Engineer: The target is a phage ABA sandwich domain-containing protein from Bacteroidales, possibly just one domain of it.

Target sequence: MNEDYVSFEVAKLLKEKGFDWPCQAFYNANGILVASPVHTVNDELEDSDIACPTLYMAQKWLRSKGYHVEVVYMANDLWRYDILTIPRHDCVWISETKPSDYMSYEYALNAGILEALKLI

Starting minibinder: MTADEEIAAFRRVFAQIPDVDEDVANVLDEFAYLVRRYASVGKSPTTDRVLAKQFRKRRERLEYLRDQQ

A model of the two together, with the target as the first chain:
């Protein structure tokens, strides 16, 4: 998986939840990430293709839906995430201890995006 | 139990631990993170339920470690 982009699982749920921002990549029918020479939106793709945003874009899109996914660096060199609401600043989710302790910022962010999508 | 009650309970269990080994230190680090998050967020019933659960897990882990000593 390219660490700059959301996982296939996240891209599928984004599509199900109405994600409609233009992307520069998509997952094809075989689940392989393919760069696009033009901006790609889900509504303009074949049914088997799924628009794939960067992690940054997915996080930004979630903020537009009222959720901020925040990644936290822990003392044991692992990463966690929280889900906060905008603008109330409520904490509605905190990643669970194991397996929620992630080995990279990007893995934690991808996992947090997945959980936040379930709240929509 | 509320998040405030779980925080107090955690601190009571910690008072019973004579030595801070690596496992206890890791739980304390997680507890410190949760306290900082708790201080920064709104006090809605949803937030309290989320944080109380997280604090309870750390209290239970600390009790286990205490009992191993």
């Amino acid at each position: 998986m390219n660490e700059d982009y959301v996982s296939f699982e996240v891209a599928k749920l984004l599509k199900e939840k109405g994600f409609d921002w233009p992307c520069q990549a998509f997952y094809n029918a075989n689940g392989i990430l393919v760069a696009s020479p033009v901006h790609t939106v889900n509504d303009e793709l074949e049914d088997s293709d799924i628009a794939c945003p960067t992690l940054y874009m997915a996080q930004k899109w979630l903020r537009s839906k009222g959720y901020h996914v925040e990644v936290v660096y822990m003392a044991n060199d692992l990463w966690r995430y929280d889900i906060l609401t905008i603008p109330r600043h409520d904490c509605v989710w905190i990643s669970e201890t194991k397996p929620s302790d992630y080995m990279s910022y990007e893995y934690a962010l991808n996992a947090g995006i997945l959980e936040a999508l379930k709240l929509i | 139990m509320t998040a405030d009650e779980e925080i107090a309970a955690f601190r009571r269990v910690f008072a019973q631990i004579p030595d801070v080994d690596e496992d206890v230190a890791n739980v304390l680090d997680e507890f410190a993170y949760l306290v900082r998050r708790y201080a920064s967020v709104g006090k809605s019933p949803t937030t309290d339920r989320v944080l109380a659960k997280q604090f309870r897990k750390r209290r239970e882990r600390l009790e286990y470690l205490r009992d191993q000593q």

Analyst: All structures and binding effects here come from computation, not measurement.

Engineer: The first step pairs L51N with R58E in the binder's third helix. What happens?

Analyst: The starting design has no reliable pose, so Leu51 and Arg58 have no known partners. The pair ranks lower. The variant cannot be placed either, leaving no contacts to explain the result, and both mutations are dropped.

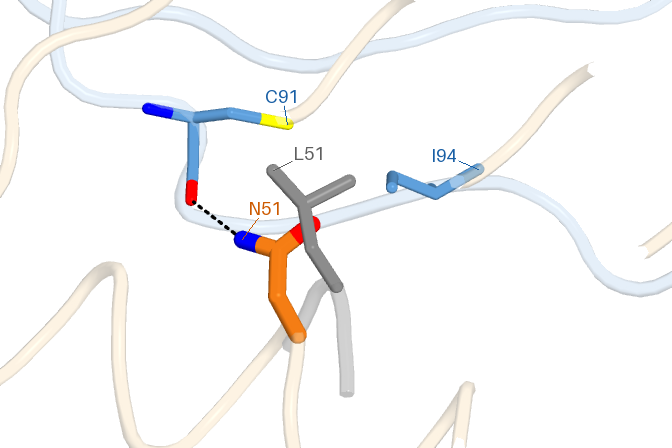
L51N near target Cys91 and Ile94, with the old side chain gray, the new one orange and target residues blue. The close-ups each come from a single predicted structure, whose polar contacts are dashed; the text follows the consensus of the predictions, so the two can differ.

Engineer: What about Q54I, in the same helix?

Analyst: Gln54 likewise has no contacts to go on. Predicted affinity decreases. Swapping the polar amide for a branched hydrocarbon leaves the pose uncertain and the reason unclear. Gln54 stays.

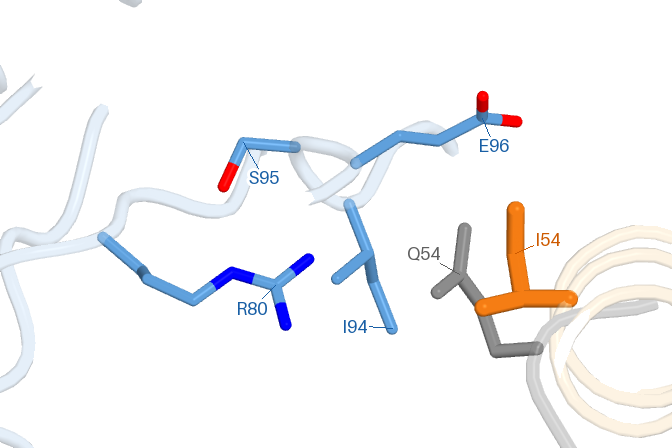
Q54I with target Arg80, Ile94, Ser95 and Glu96.

Engineer: And D29W, in the second helix?

Analyst: Asp29 has no established partner. The ranking is essentially unchanged. The large ring brings no dependable pose, so the starting sequence remains the working design.

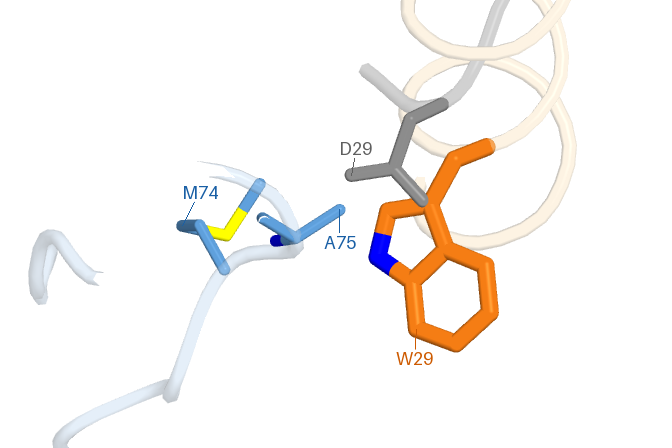
D29W beside target Met74 and Ala75.

Engineer: One turn along that helix, what does Y33H do?

Analyst: Tyr33's contacts are also unknown. The predicted effect is positive, and a credible pose appears. His33 rests against the target's Val72 and Met74 and hydrogen-bonds to its Asp82. The smaller ring probably suits a spot where nonpolar side chains border a carboxylate, offering a flat face to the former and a nitrogen to the latter. Y33H enters the working design.

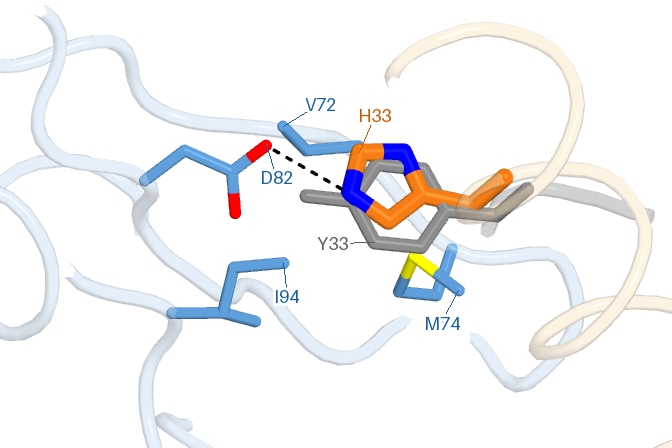
Y33H among target Val72, Met74, Asp82 and Ile94.

Engineer: Next come Q54K and R58A together.

Analyst: In this pose, the binder's Gln54 lies against target Ile94. Its Arg58 hydrogen-bonds to target Thr97 but sits near the like charge of target Arg80. By the model, the variant is much less likely to bind, and its pose becomes unreliable. Alanine cannot make that hydrogen bond, and lysine may put an unwelcome charge by Ile94, but the two effects cannot be separated. Neither mutation is kept.

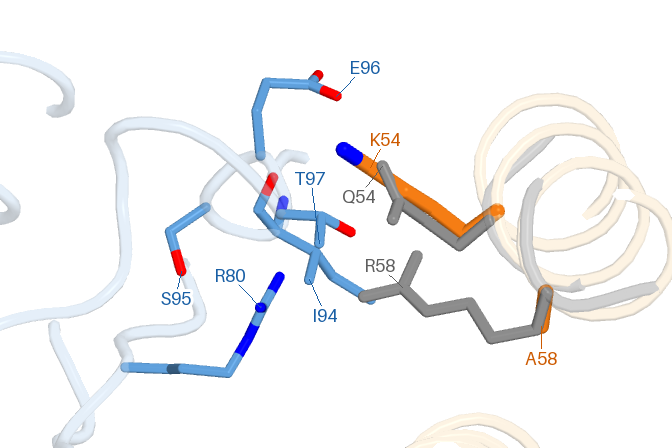
Q54K and R58A laid onto the earlier pose, with target Arg80, Ile94, Ser95, Glu96 and Thr97.

Engineer: How does G42P fare, in the loop between the second and third helices?

Analyst: Gly42 makes a backbone-to-backbone hydrogen bond with target His89. The modelled interface improves. Pro42 leans on His89 instead, and the binder's Leu34 now meets target Ile94. Proline has no backbone hydrogen to donate, but its added surface and stiffening of the loop plausibly compensate. It is carried forward.

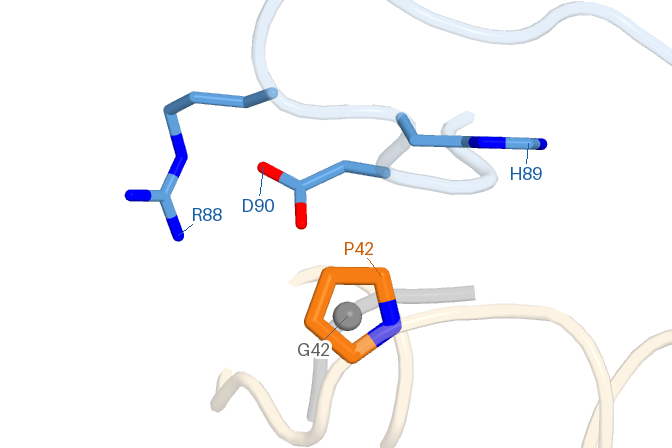
G42P next to target Arg88, His89 and Asp90.

Engineer: With proline in place, what about H33Y?

Analyst: His33 still touches target Val72 and Met74 and bonds to Asp82. Predicted affinity decreases sharply, and the pose is no longer trustworthy. Tyrosine's longer reach probably cannot reproduce that combination of packing and hydrogen bonding, consistent with the fourth step. His33 stays.

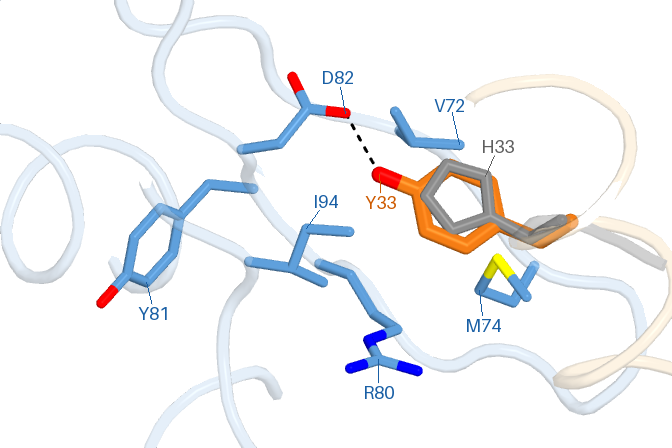
H33Y with target Val72, Met74, Arg80, Tyr81, Asp82 and Ile94.

Engineer: What does T46V do, early in the third helix?

Analyst: Thr46 only grazes target Cys91 and Val92. The variant ranks higher. Val46 touches the same residues just as lightly, so the contacts do not explain the gain. Replacing a hydroxyl with a methyl may suit these nonpolar neighbours, or the helix itself. The working design takes Val46.

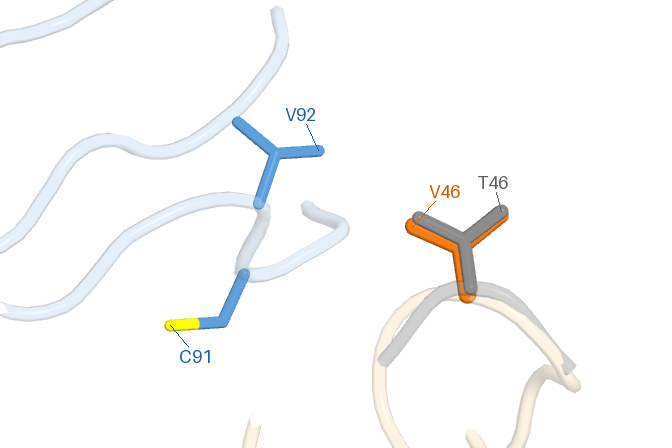
T46V near target Cys91 and Val92.

Engineer: Back in the second helix, how about D29S?

Analyst: Asp29 now sits against target Ala75 and hydrogen-bonds to its backbone. The predicted effect is strongly negative. Ser29 merely brushes target Met74 and Ala75, although the binder's Glu30 gains a hydrogen bond to target Thr97. Serine seems too short to hold this edge, so Asp29 remains. Tryptophan's neutral result came before there was a settled pose, and says little about this contact.

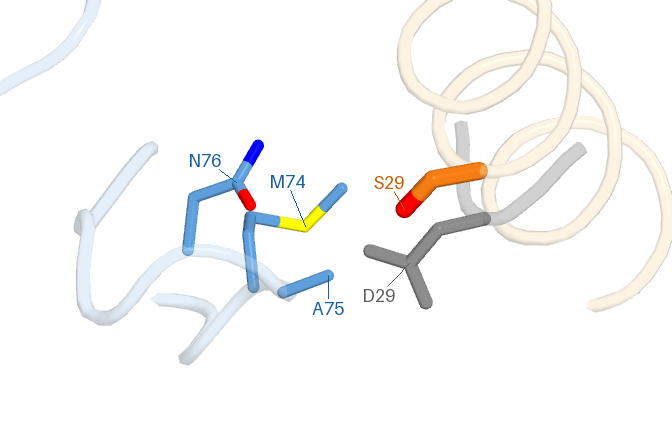
D29S beside target Met74, Ala75 and Asn76.

Engineer: Then R37E with S40G, further along that helix?

Analyst: Arg37 forms salt bridges with target Glu70 and Asp82, and lies against Asp82, Leu84 and Cys91. Ser40 has only a glancing contact with target His89. The design ranks far lower and has no convincing pose. Glutamate facing acidic residues is the likely cause, though glycine could also loosen the helix. Both are discarded.

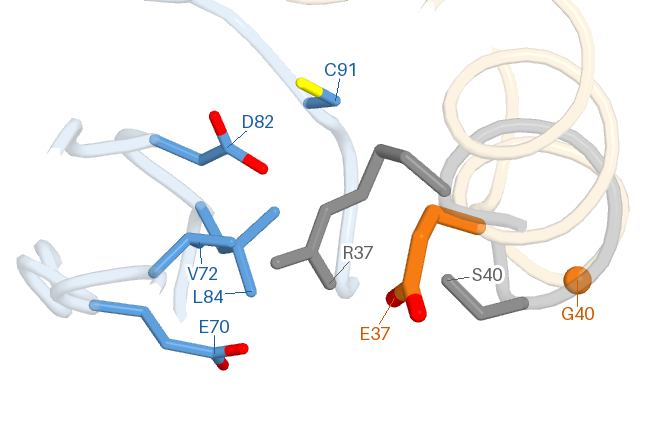
R37E and S40G laid onto the earlier pose, with target Glu70, Val72, Asp82, Leu84 and Cys91.

Engineer: What happens with V50W, in the third helix?

Analyst: Val50 nestles against Val92 and Trp93 on a target strand. The modelled interface deteriorates badly, and the binder can no longer be placed with confidence. Tryptophan is hydrophobic too, but probably too bulky where the helix lies close to the strand. Val50 is retained.

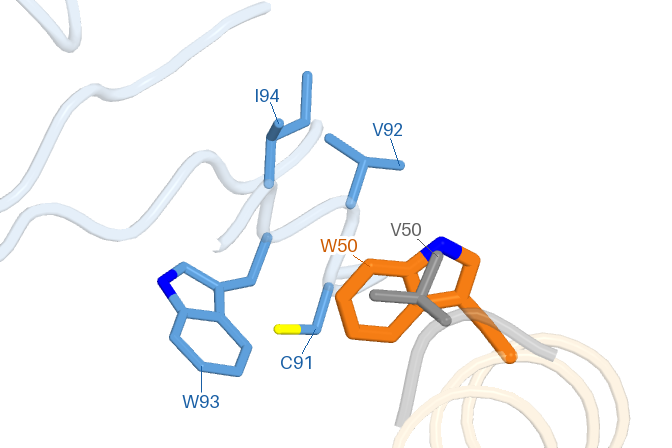
V50W with target Cys91, Val92, Trp93 and Ile94.

Engineer: And V50K combined with E30M in the second helix?

Analyst: Val50 has those same contacts, while Glu30 forms a salt bridge with target Arg80. Predicted affinity decreases steeply. Met30 rests on target Met74 and Arg80, and Lys50 keeps Val92 but loses Trp93.

The binder shifts elsewhere too. Ser40 gains a backbone hydrogen bond to target His89, and Pro42 reaches target Arg88. However, Arg37 stops packing against target Asp82, and the hydrogen bonds from Ser44 to target Asp90 and from Thr47 to the target's Cys91 backbone disappear. Lysine on a nonpolar patch may disturb the fit, but the lost salt bridge could contribute. The working design is unchanged.

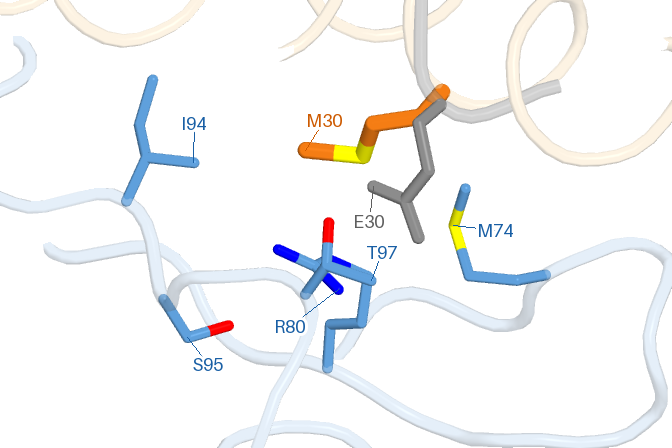
E30M with target Met74, Arg80, Ile94, Ser95 and Thr97.

Engineer: What about T47N, near the start of the third helix?

Analyst: Thr47 hydrogen-bonds to the backbone of target Cys91. The model makes this variant far less likely to bind. Asn47 keeps that bond and adds packing and a hydrogen bond with target Asp90. Yet the binder's Ser44 loses its own bond to Asp90, and Val50 comes off target Trp93. The larger amide apparently gains contacts at its neighbours' expense, so it is rejected.

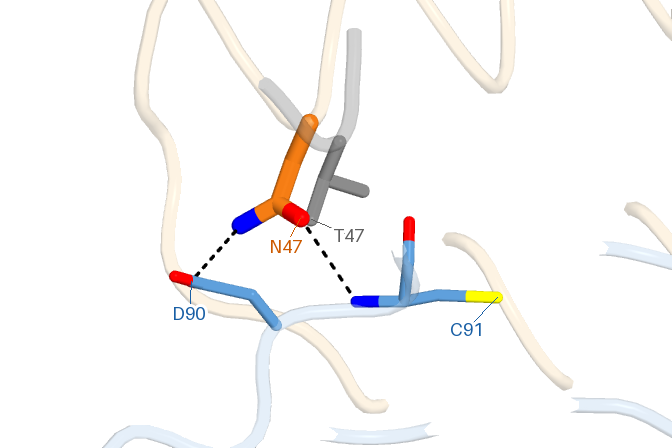
T47N beside target Asp90 and Cys91.

Engineer: How does R37H do on its own?

Analyst: Arg37 is the binder residue bridging target Glu70 and Asp82 while lying along Leu84 and Cys91. Its replacement ranks much lower, with no reliable pose. Histidine is shorter and mostly neutral, so it probably cannot span the acidic pair. This single mutation isolates arginine's importance, and Arg37 stays.

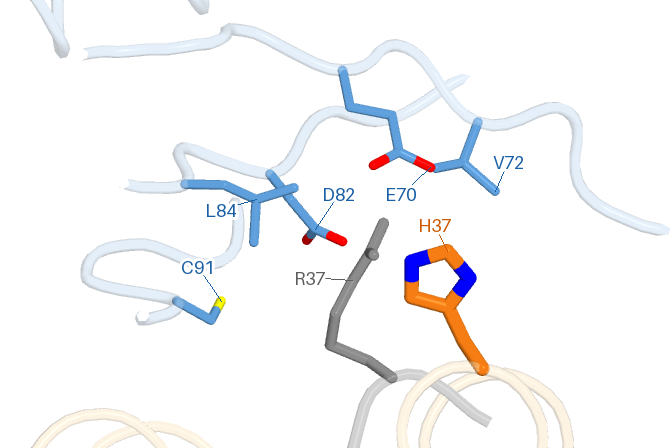
R37H with target Glu70, Val72, Asp82, Leu84 and Cys91.

Engineer: What comes of T47S together with R49K, both in the third helix?

Analyst: Thr47 holds its bond to the target's Cys91 backbone, and Arg49 has no consistent partner on the target. Predicted affinity increases. Ser47 preserves the Cys91 bond and adds one to target Asp90, while Lys49 also stays out of steady contact. The binder's Pro42 now touches Asp90 and its Val50 reaches target Ile94, though Glu30 loses its salt bridge with target Arg80.

Unlike asparagine, small serine may reach Asp90 without crowding its neighbours. Neither mutation is tested alone, so the credit is uncertain. Both join the working design.

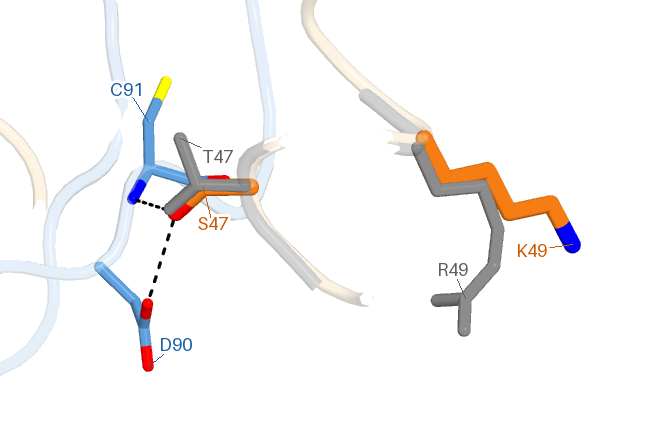
T47S and R49K, with target Asp90 and Cys91.

Engineer: And S40H, at the end of the second helix?

Analyst: Ser40 makes only faint contact with target His89. The predicted effect is negative, and large. His40 gains a backbone hydrogen bond to His89, and the binder's Glu30 no longer sits near the like charge of target Asp101. Both changes look helpful, so the contacts do not account for the loss. Ser40 is kept.

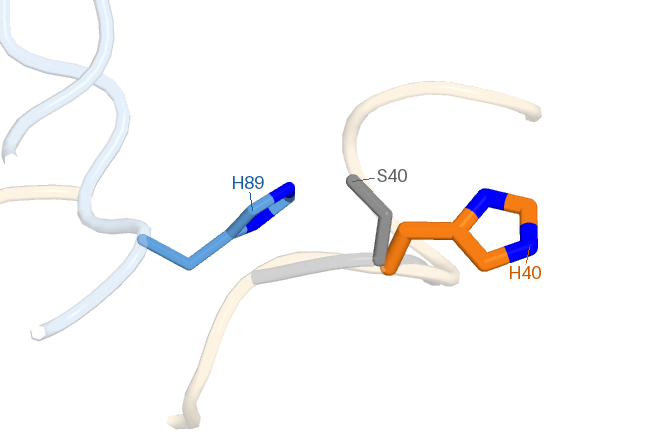
S40H next to target His89.

Engineer: Which design comes out best overall?

Analyst: The one carrying Y33H, G42P, T46V, T47S and R49K. It ranks far higher than the start and has a confidently predicted interface.

Final sequence: MTADEEIAAFRRVFAQIPDVDEDVANVLDEFAHLVRRYASVPKSPVSDKVLAKQFRKRRERLEYLRDQQ

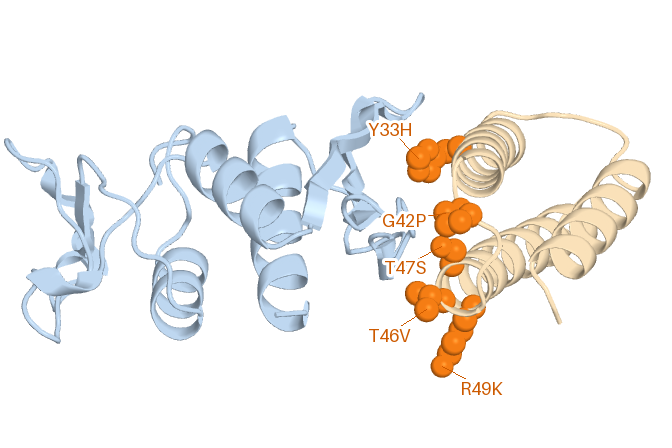
The final complex, with the target pale blue, the binder pale orange and side chains that differ from the start as orange spheres.

Engineer: So what does this target want from a binder?

Analyst: On the second helix, the predictions favor a long, positive arginine at 37 for target Glu70 and Asp82, and a compact histidine at 33 that touches Val72 and bonds to Asp82. Aspartate at 29 holds the backbone of target Ala75.

Along the target's stretch from His89 to Ile94, they favor proline at binder position 42, small hydroxyl side chains at 44 and 47 for Asp90, and valine at 46 and 50. The binder's Leu34, Val50, Leu51 and Gln54 gather around target Ile94, and its Lys57 pairs with target Glu96, although that salt bridge is never tested.

In the binder, the predictions argue against tyrosine at 33, serine at 29, histidine at 40, asparagine at 47, tryptophan at 50 and losing the arginine at 37. Lysine at 50 or 54 is suspect, but appears only in paired mutations. Overall, the model favors side chains that fit while preserving their neighbours' contacts, and an extra hydrogen bond alone does not ensure a higher rank.